The site on this dodecin domain-containing protein from Halomonadaceae poses a mixed chemical problem. Acidic and basic side chains sit close together on a helix, the neighboring strands combine polar and greasy groups, and the loops present a tryptophan and a tyrosine. A binder has to cover the nonpolar patches while finding partners for any polar groups it takes away from water. All structures and binding effects here were computed, not measured, and could be mistaken.

Target sequence: MKSATVRVRDAIGGYAATLQGQRATCAWSHEEAARRVAQKVYGDTVDVVNDYLRDSDVAAGVRYRYHITHATDQSEVN

Starting minibinder, 91 residues: GDGDGGDPANVNISGVSGVADTLVVKNPSPEERKLAKKIKRAFKKSKTFKDFNRSLDELKYRERLSRKEMRFVWKVSRRLRLRAMRKLRQQ

In silico complex, binder last:
């Protein structure tokens, strides 16, 4: 299982999320923006969980933070 | 790019508040049952999805939710949002 952090900012007309050089937006939900960018990087199967801001996020103008978990290969058979 | 097609940000959701009564949480722990009740109440009191988002953020800080609790809350809230959007589009 791999994890990552998505940082989301307010933007004109909604929310903008970034992850690993990718960007996604959503007009009505910062969680959905975070899901969209995570799906761009990891594919459709992601777990998206809201997280508490850190001081570095606030200093960078980040308004929302999400912890992303995605399944690694689960089909391995011993 | 493009804005979201069918953007419901300011759409009144009070007419579909009953969606909360249809949501079933499978085998909830006592903590999950309590949280689900709070989420459903927040949804029923909300006029828009924006109001609902604000209520969930307030719950997060008021209850000082752990990561496990946050996973549950956001999972349930997403199910409510998707069901509400589906119901609104049928109107």
């Amino acid at each position: 299982m791999k994890s990552a952090t998505v940082r989301v900012r307010d933007a004109i007309g909604g929310y903008a999320a970034t992850l690993q050089g990718q960007r996604a937006t959503c007009a009505w939900s910062h969680e959905e923006a975070a899901r969209r960018v995570a799906q761009k990087v990891y594919g459709d199967t992601v777990d998206v969980v809201n997280d508490y801001l850190r001081d570095s996020d606030v200093a960078a103008g980040v308004r929302y933070r999400y912890h992303i978990t995605h399944a690694t290969d689960q089909s391995e058979v011993n | 790019g493009d804005g979201d097609g069918g953007d419901p940000a300011n759409v009144n959701i009070s007419g579909v508040s009953g969606v909360a009564d249809t949501l079933v949480v499978k085998n909830p722990s006592p903590e999950e049952r309590k949280l689900a009740k709070k989420i459903k109440r927040a949804f029923k009191k909300s006029k828009t999805f924006k109001d609902f988002n604000r209520s969930l953020d307030e719950l997060k800080y008021r209850e000082r939710l752990s990561r496990k609790e946050m996973r549950f809350v956001w999972k349930v809230s997403r199910r409510l949002r998707l069901r509400a959007m589906r119901k609104l589009r049928q109107q």

The binder met this surface mainly through its third and fourth helices and the loop between them, with its N-terminal loop lying against target Trp28. Every mutation below was made in the binder, on the running best.

## Round 1: Position 7

Modeling suggested that, upon Asp7→Leu, the binder gained a great deal of affinity, and the variant became the running best. Neither side chain made a lasting target contact from this spot in the N-terminal loop. Elsewhere, binder Asn53 gained a hydrogen bond to target Tyr15, binder Met70 and Arg81 settled against target Tyr52 and Ser29 respectively, and binder Pro8 left target Trp28. The benefit was probably indirect, perhaps a change in how the loop sat.

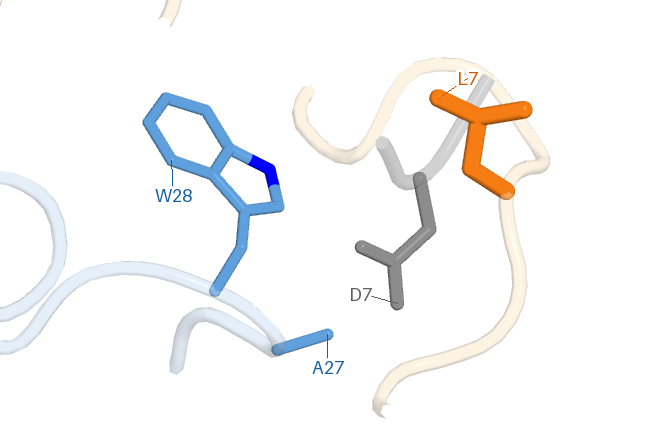
Asp7→Leu near target Ala27 and Trp28, with the old side chain in gray, the new one in orange and target residues in blue. Here and below, any dashes link polar atoms that lie close in one sampled model; the text follows the consensus of the predictions, so the two can differ.

## Round 2: Position 49

With Phe49→Trp, the binder's predicted hold on the target loosened, so Phe49 stayed. Both rings rested against target Trp28 from the third helix. The larger indole may have fitted less comfortably, though the contacts alone did not explain the loss.

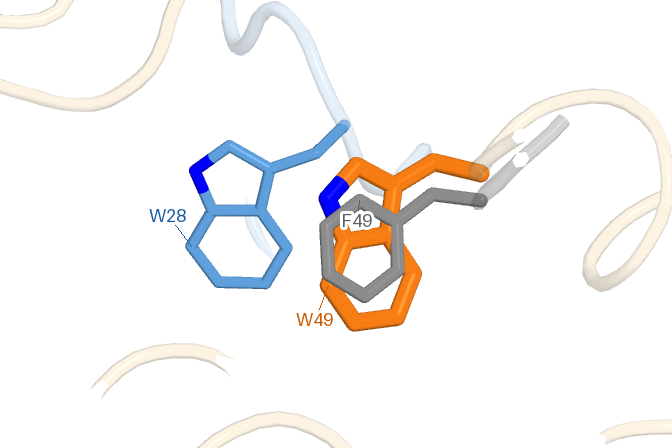
Phe49→Trp beside target Trp28.

## Round 3: Position 3

Once Gly3→Glu was introduced, the computed interaction persisted essentially unaltered, and the mutation was not kept. In the N-terminal loop, glycine had hydrogen-bonded to target Arg36 through its backbone. Glutamate instead lay against that arginine and formed a salt bridge, apparently an even trade.

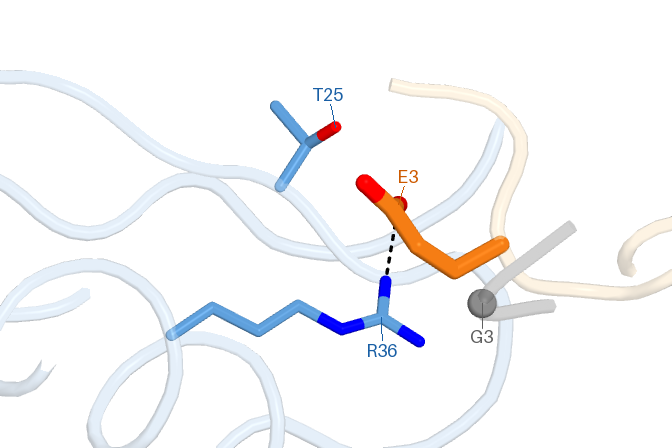
Gly3→Glu with target Thr25 and Arg36.

## Round 4: Position 70

Upon Met70→Asn, the binder was predicted to lose much of its affinity, and the running best stood. From the fourth helix, methionine had stretched across target Asn50, Asp51 and Tyr52. The variant could not be placed reliably on the target, which suggested that a short polar amide could not replace that nonpolar cover.

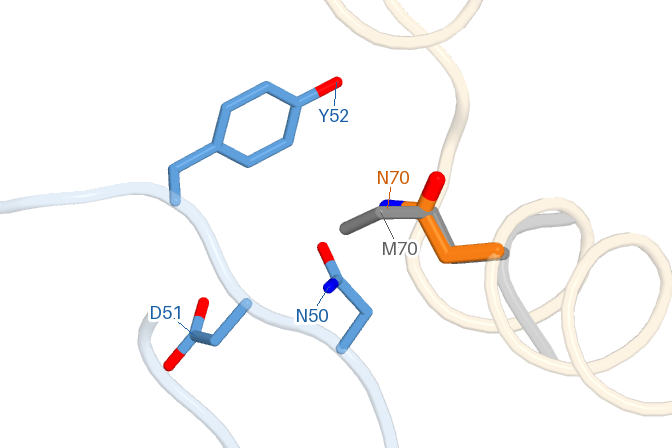
Met70→Asn laid onto the earlier design's pose, with target Asn50, Asp51 and Tyr52.

## Round 5: Position 60

With Lys60→Ile, the modeled hold loosened sharply, and the mutation was dropped. This third-helix lysine had hydrogen-bonded to target Asn50 and the backbone of Asp51, leaned on Asn50 and Tyr52, and bonded to Tyr52 through its own backbone. No dependable binding arrangement emerged with isoleucine, plausibly because it lacks both lysine's reach and its amino group.

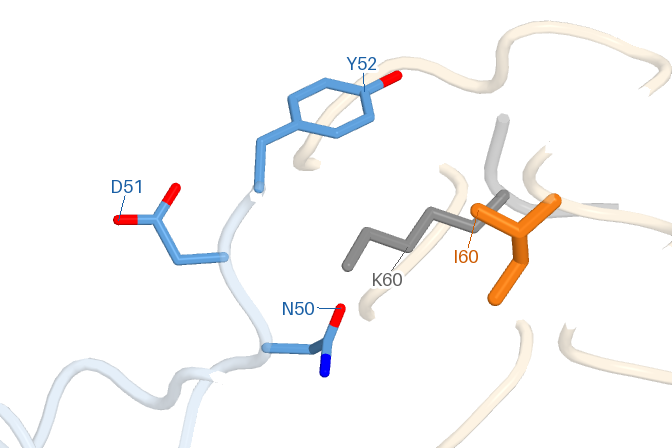
Lys60→Ile with target Asn50, Asp51 and Tyr52.

## Round 6: Position 65

Once Leu65→Phe was introduced, the predicted interaction strengthened, giving a new running best. In the loop between the third and fourth helices, both residues made the same backbone hydrogen bond to target Tyr52. Elsewhere, binder Arg81 lost touch with target Trp28. Neither observation accounted for the gain.

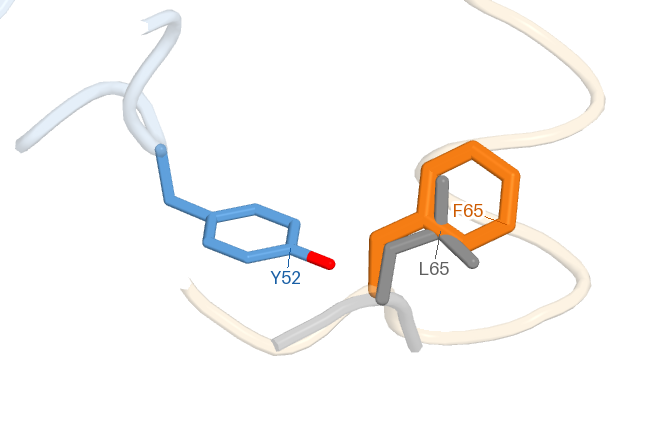
Leu65→Phe beside target Tyr52.

## Round 7: Positions 2, 65 and 70

Modeling suggested that Asp2→Glu/Phe65→Leu/Met70→Gln cost the binder a great deal of affinity, and the set was discarded. Binder Asp2 had no stable target contact, Phe65 had its backbone bond to target Tyr52, and Met70 had covered target Asn50 through Tyr52. The variant had no trustworthy placement. Another polar residue at position 70 was a likely culprit, but the three effects could not be separated.

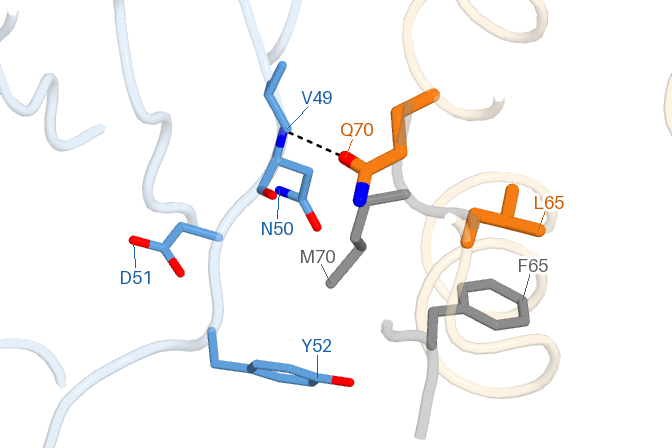
Met70→Gln and Phe65→Leu with target Val49, Asn50, Asp51 and Tyr52.

## Round 8: Position 70 again

With Met70→Asn, now in the design carrying Phe65, the predicted hold again loosened greatly, and methionine stayed. Its contacts with target Asn50, Asp51 and Tyr52 gave way to an uncertain complex. Phenylalanine in the binder's nearby loop evidently did not compensate.

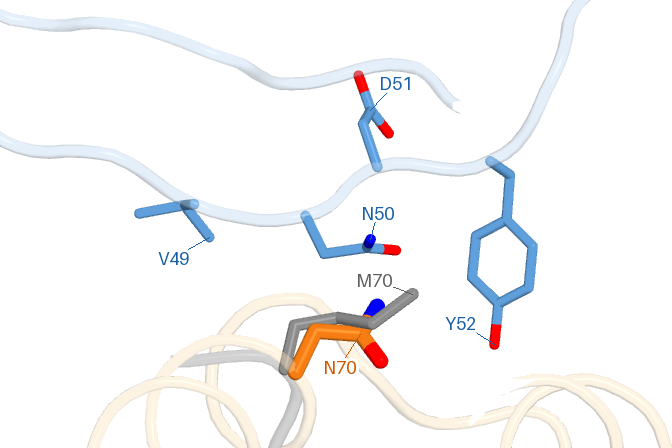
Met70→Asn overlaid on the earlier design's pose, with target Val49, Asn50, Asp51 and Tyr52.

## Round 9: Position 78

Once Arg78→Lys was introduced, the computed interaction weakened, so arginine was retained. From the fourth helix, it had formed a salt bridge with target Glu32 and lain against target Arg35 despite their like charges. Lysine kept only the unfavorable proximity to Arg35, and binder Arg81 also lost its bridge to Glu32. Arginine's flat guanidinium group can stack on another arginine, which may have suited this patch better.

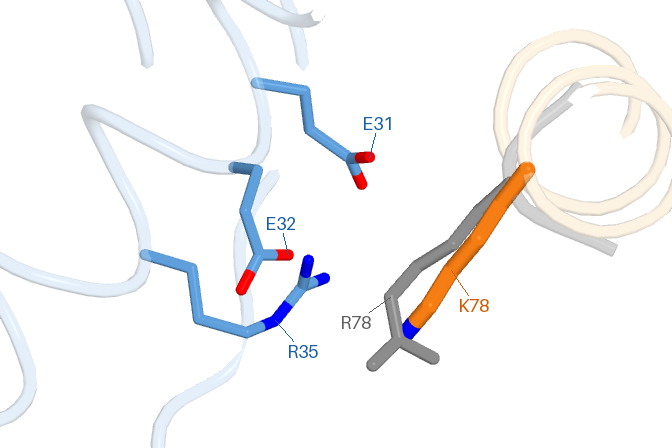
Arg78→Lys with target Glu31, Glu32 and Arg35.

## Round 10: Positions 60, 64 and 71

Upon Lys60→Ser/Arg64→Met/Arg71→Val, predicted affinity fell steeply, and none of the mutations was kept. Binder Lys60 had engaged target Asn50 through Tyr52, Arg64 in the binder's loop had only grazed Tyr52, and Arg71 on its fourth helix had paired with target Asp47. The variant found no convincing seat. Removing positive charges near acidic target residues plausibly hurt, though no single change could be blamed.

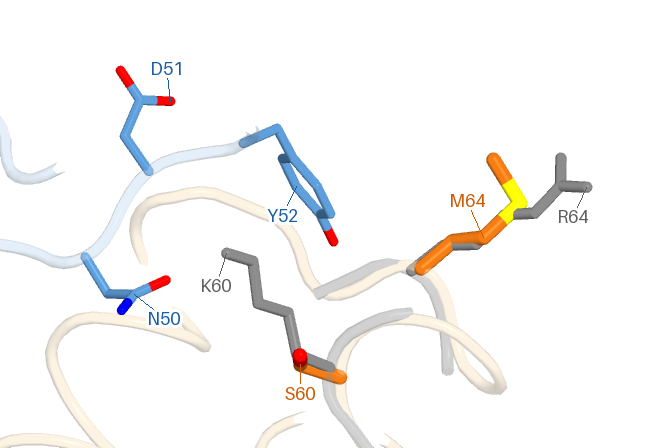
Lys60→Ser and Arg64→Met laid onto the earlier design's pose, with target Asn50, Asp51 and Tyr52.

## Round 11: Position 57

With Asp57→Asn, the modeled hold loosened, leaving the running best in place. The third-helix aspartate had hydrogen-bonded to target His30, whereas asparagine merely brushed target Tyr64. New hydrogen bonds elsewhere, to the target backbone at Ala27 and Leu53, did not make up the difference. The histidine may have preferred a carboxylate to a neutral amide.

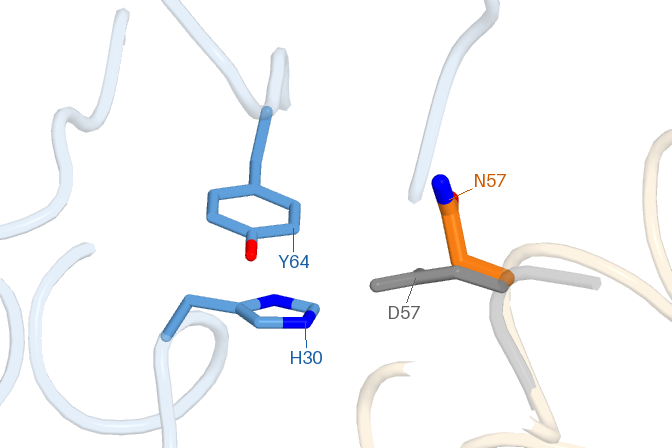
Asp57→Asn with target His30 and Tyr64.

## Round 12: Position 9

Once Ala9→Met was introduced, the predicted interaction weakened, and alanine stayed. It had lightly touched target Gly13, Ala27 and Trp28 from the N-terminal loop. Methionine pressed against target Gly14 and Tyr15 and made a backbone-to-backbone bond with Ala27, but binder Arg81 lost target Ser29 and Glu32 while regaining Trp28. The local gains may have come at the expense of the wider fit.

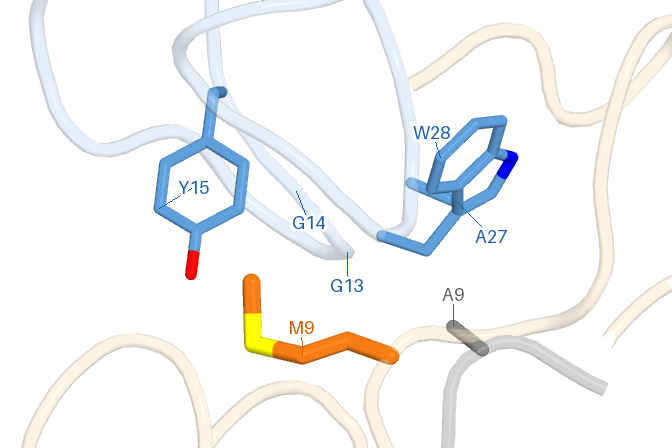
Ala9→Met with target Gly13, Gly14, Tyr15, Ala27 and Trp28.

## Round 13: Position 39

Modeling suggested that, upon Ile39→Val, the binder retained about the same affinity, and the running best was unchanged. Neither residue engaged the target from this second-helix position, so trimming one carbon seemed to matter little despite some reshuffled contacts elsewhere.

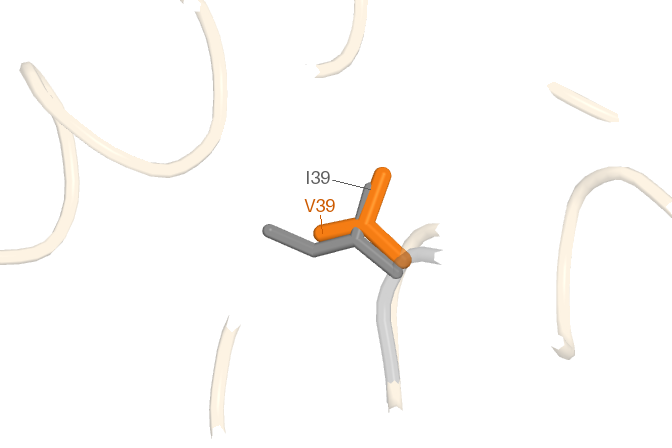
Ile39→Val, with no target residue near enough to be drawn.

## Round 14: Positions 2, 65 and 84

With Asp2→Glu/Phe65→Leu/Ala84→Val, the computed hold loosened markedly, and the set was rejected. Binder positions 2, in the N-terminal loop, and 84, in the fourth helix, had no persistent target contact before or after. Position 65 kept its backbone bond to target Tyr52. Undoing round 6 may have contributed, but the contacts left so large a loss unexplained.

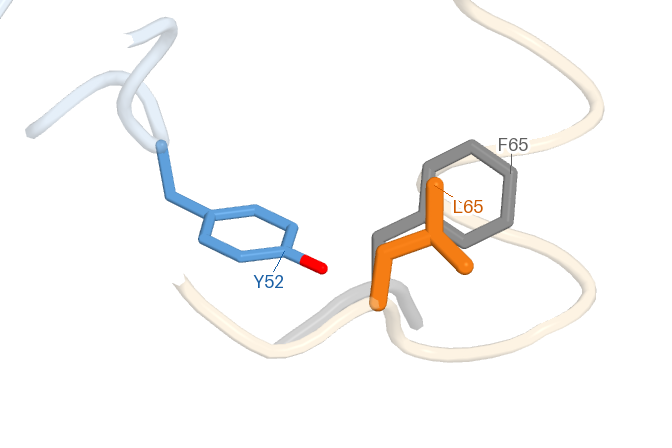
Phe65→Leu beside target Tyr52.

## Round 15: Position 74

Once Trp74→Asn was introduced, the predicted interaction weakened greatly, and the mutation was set aside. The fourth-helix tryptophan had covered target His30, Glu31 and Asn50 and hydrogen-bonded to target Tyr66. Asparagine touched target Glu31 and Val49 and bonded to the backbone of Val48, which was probably poor compensation for so much lost nonpolar surface.

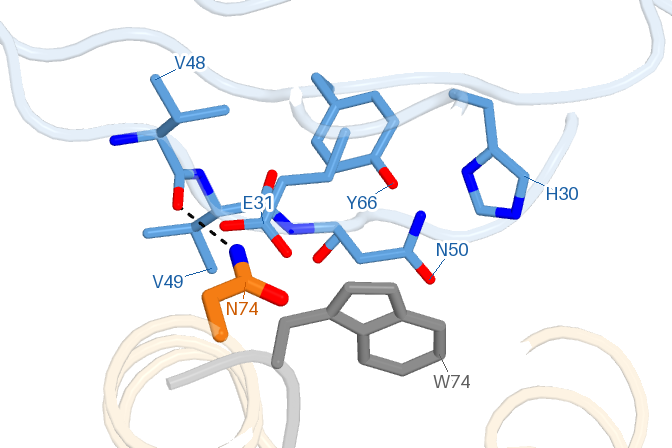
Trp74→Asn with target His30, Glu31, Val48, Val49, Asn50 and Tyr66.

## Round 16: Position 9 again

Upon Ala9→Leu, the binder lost much of its modeled affinity, so alanine remained. Its light contacts with target Gly13, Ala27 and Trp28 vanished, leucine found no regular partner, and the binder shifted on the target. Together with round 12, this suggested that the position had little room for bulk.

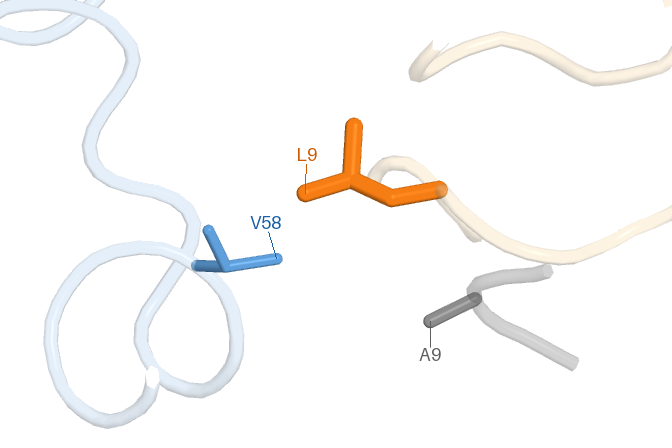
Ala9→Leu, with the old binder laid onto the new pose and target Val58 drawn.

## Round 17: Position 49 again

With Phe49→Leu, the predicted hold loosened sharply, and phenylalanine was kept. Leucine still met target Trp28, but without an aromatic ring. Given the milder loss with tryptophan, the position appeared to favor a ring, ideally one of phenylalanine's size.

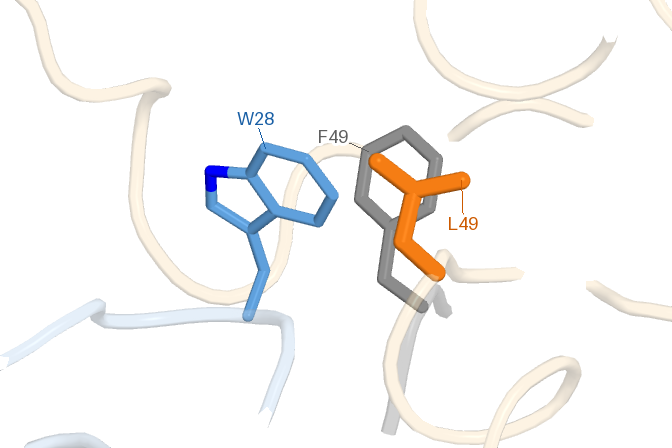
Phe49→Leu beside target Trp28.

## Round 18: Back to position 70

Once Met70→Thr was introduced, the computed interaction weakened severely, and the running best stood. Without methionine lying across target Asn50, Asp51 and Tyr52, the binder again had no reliable placement. Threonine was probably too short and polar, and its branching also tends to suit helices poorly.

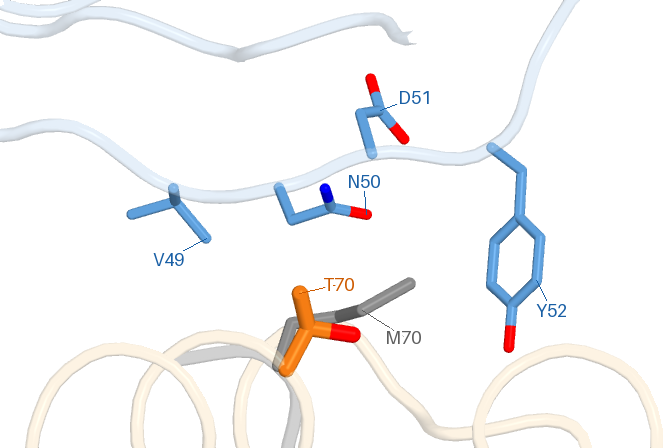
Met70→Thr laid onto the earlier design's pose, with target Val49, Asn50, Asp51 and Tyr52.

## Round 19: Positions 2, 65 and 74

Modeling suggested that, upon Asp2→Gly/Phe65→Leu/Trp74→Met, the binder gained affinity, and this variant became the running best. Position 2 still made no lasting contact, and position 65 kept its backbone bond to target Tyr52. Methionine gave up target His30 and the hydrogen bond to Tyr66, but nestled against target Glu31, Val48, Val49, Asn50 and Tyr66. Binder Asp4 and Ala9 also gained contacts with target Ala27 and Gly13 respectively. A flexible nonpolar side chain at position 74 and a freer N-terminal loop might each have helped, but neither was tested alone.

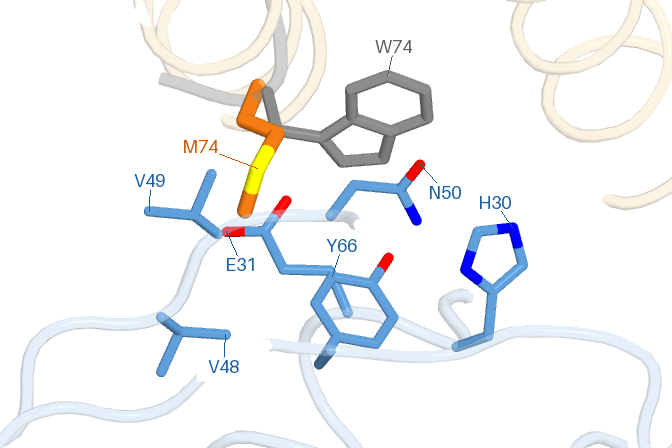
Trp74→Met with target His30, Glu31, Val48, Val49, Asn50 and Tyr66.

## The best design

The round 19 variant was the best overall, with a confidently modeled interface and far better predicted binding than the start. Its net mutations were Asp2→Gly/Asp7→Leu/Trp74→Met, since position 65 had returned to leucine.

Final sequence: GGGDGGLPANVNISGVSGVADTLVVKNPSPEERKLAKKIKRAFKKSKTFKDFNRSLDELKYRERLSRKEMRFVMKVSRRLRLRAMRKLRQQ

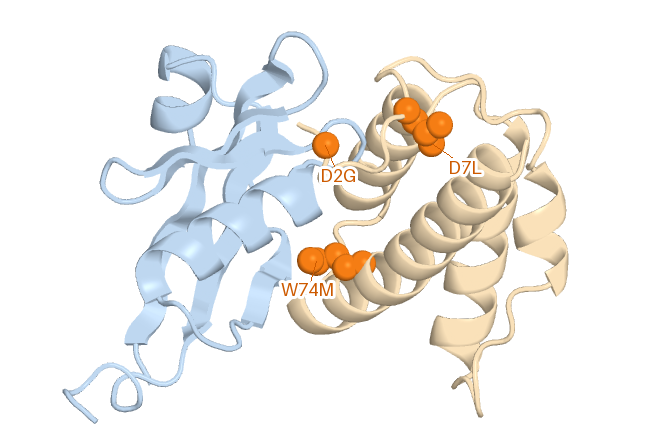
The whole final complex, with the target in pale blue, the binder in pale orange and the side chains that differ from the start as orange spheres.

## What this target wants

The predictions favored a binder that gripped the target's Asn50 to Tyr52 stretch with long side chains: lysine at position 60 for hydrogen bonds and methionine at 70 for nonpolar cover. Beside them, binder position 74 did best with a sizable nonpolar residue, methionine or tryptophan, against target Glu31, Asn50 and Tyr66. Target Trp28 was best matched by phenylalanine at binder position 49.

Along the target's helix, the preferred partners were aspartate at binder position 57, near His30, and arginine at 78, near Glu32 and Arg35. Binder Arg71 and Arg81 formed salt bridges with target Asp47 and Glu31 in the final model, though neither was mutated alone. In the binder's N-terminal loop, the predictions favored leucine over aspartate at position 7 and a small residue at 9.

They argued against polar replacements at binder positions 70 and 74, shortening Lys60, and adding bulk at position 9. Even conservative swaps at positions 49, 57 and 78 lowered predicted affinity, so chemical resemblance alone was a poor guide at this interface.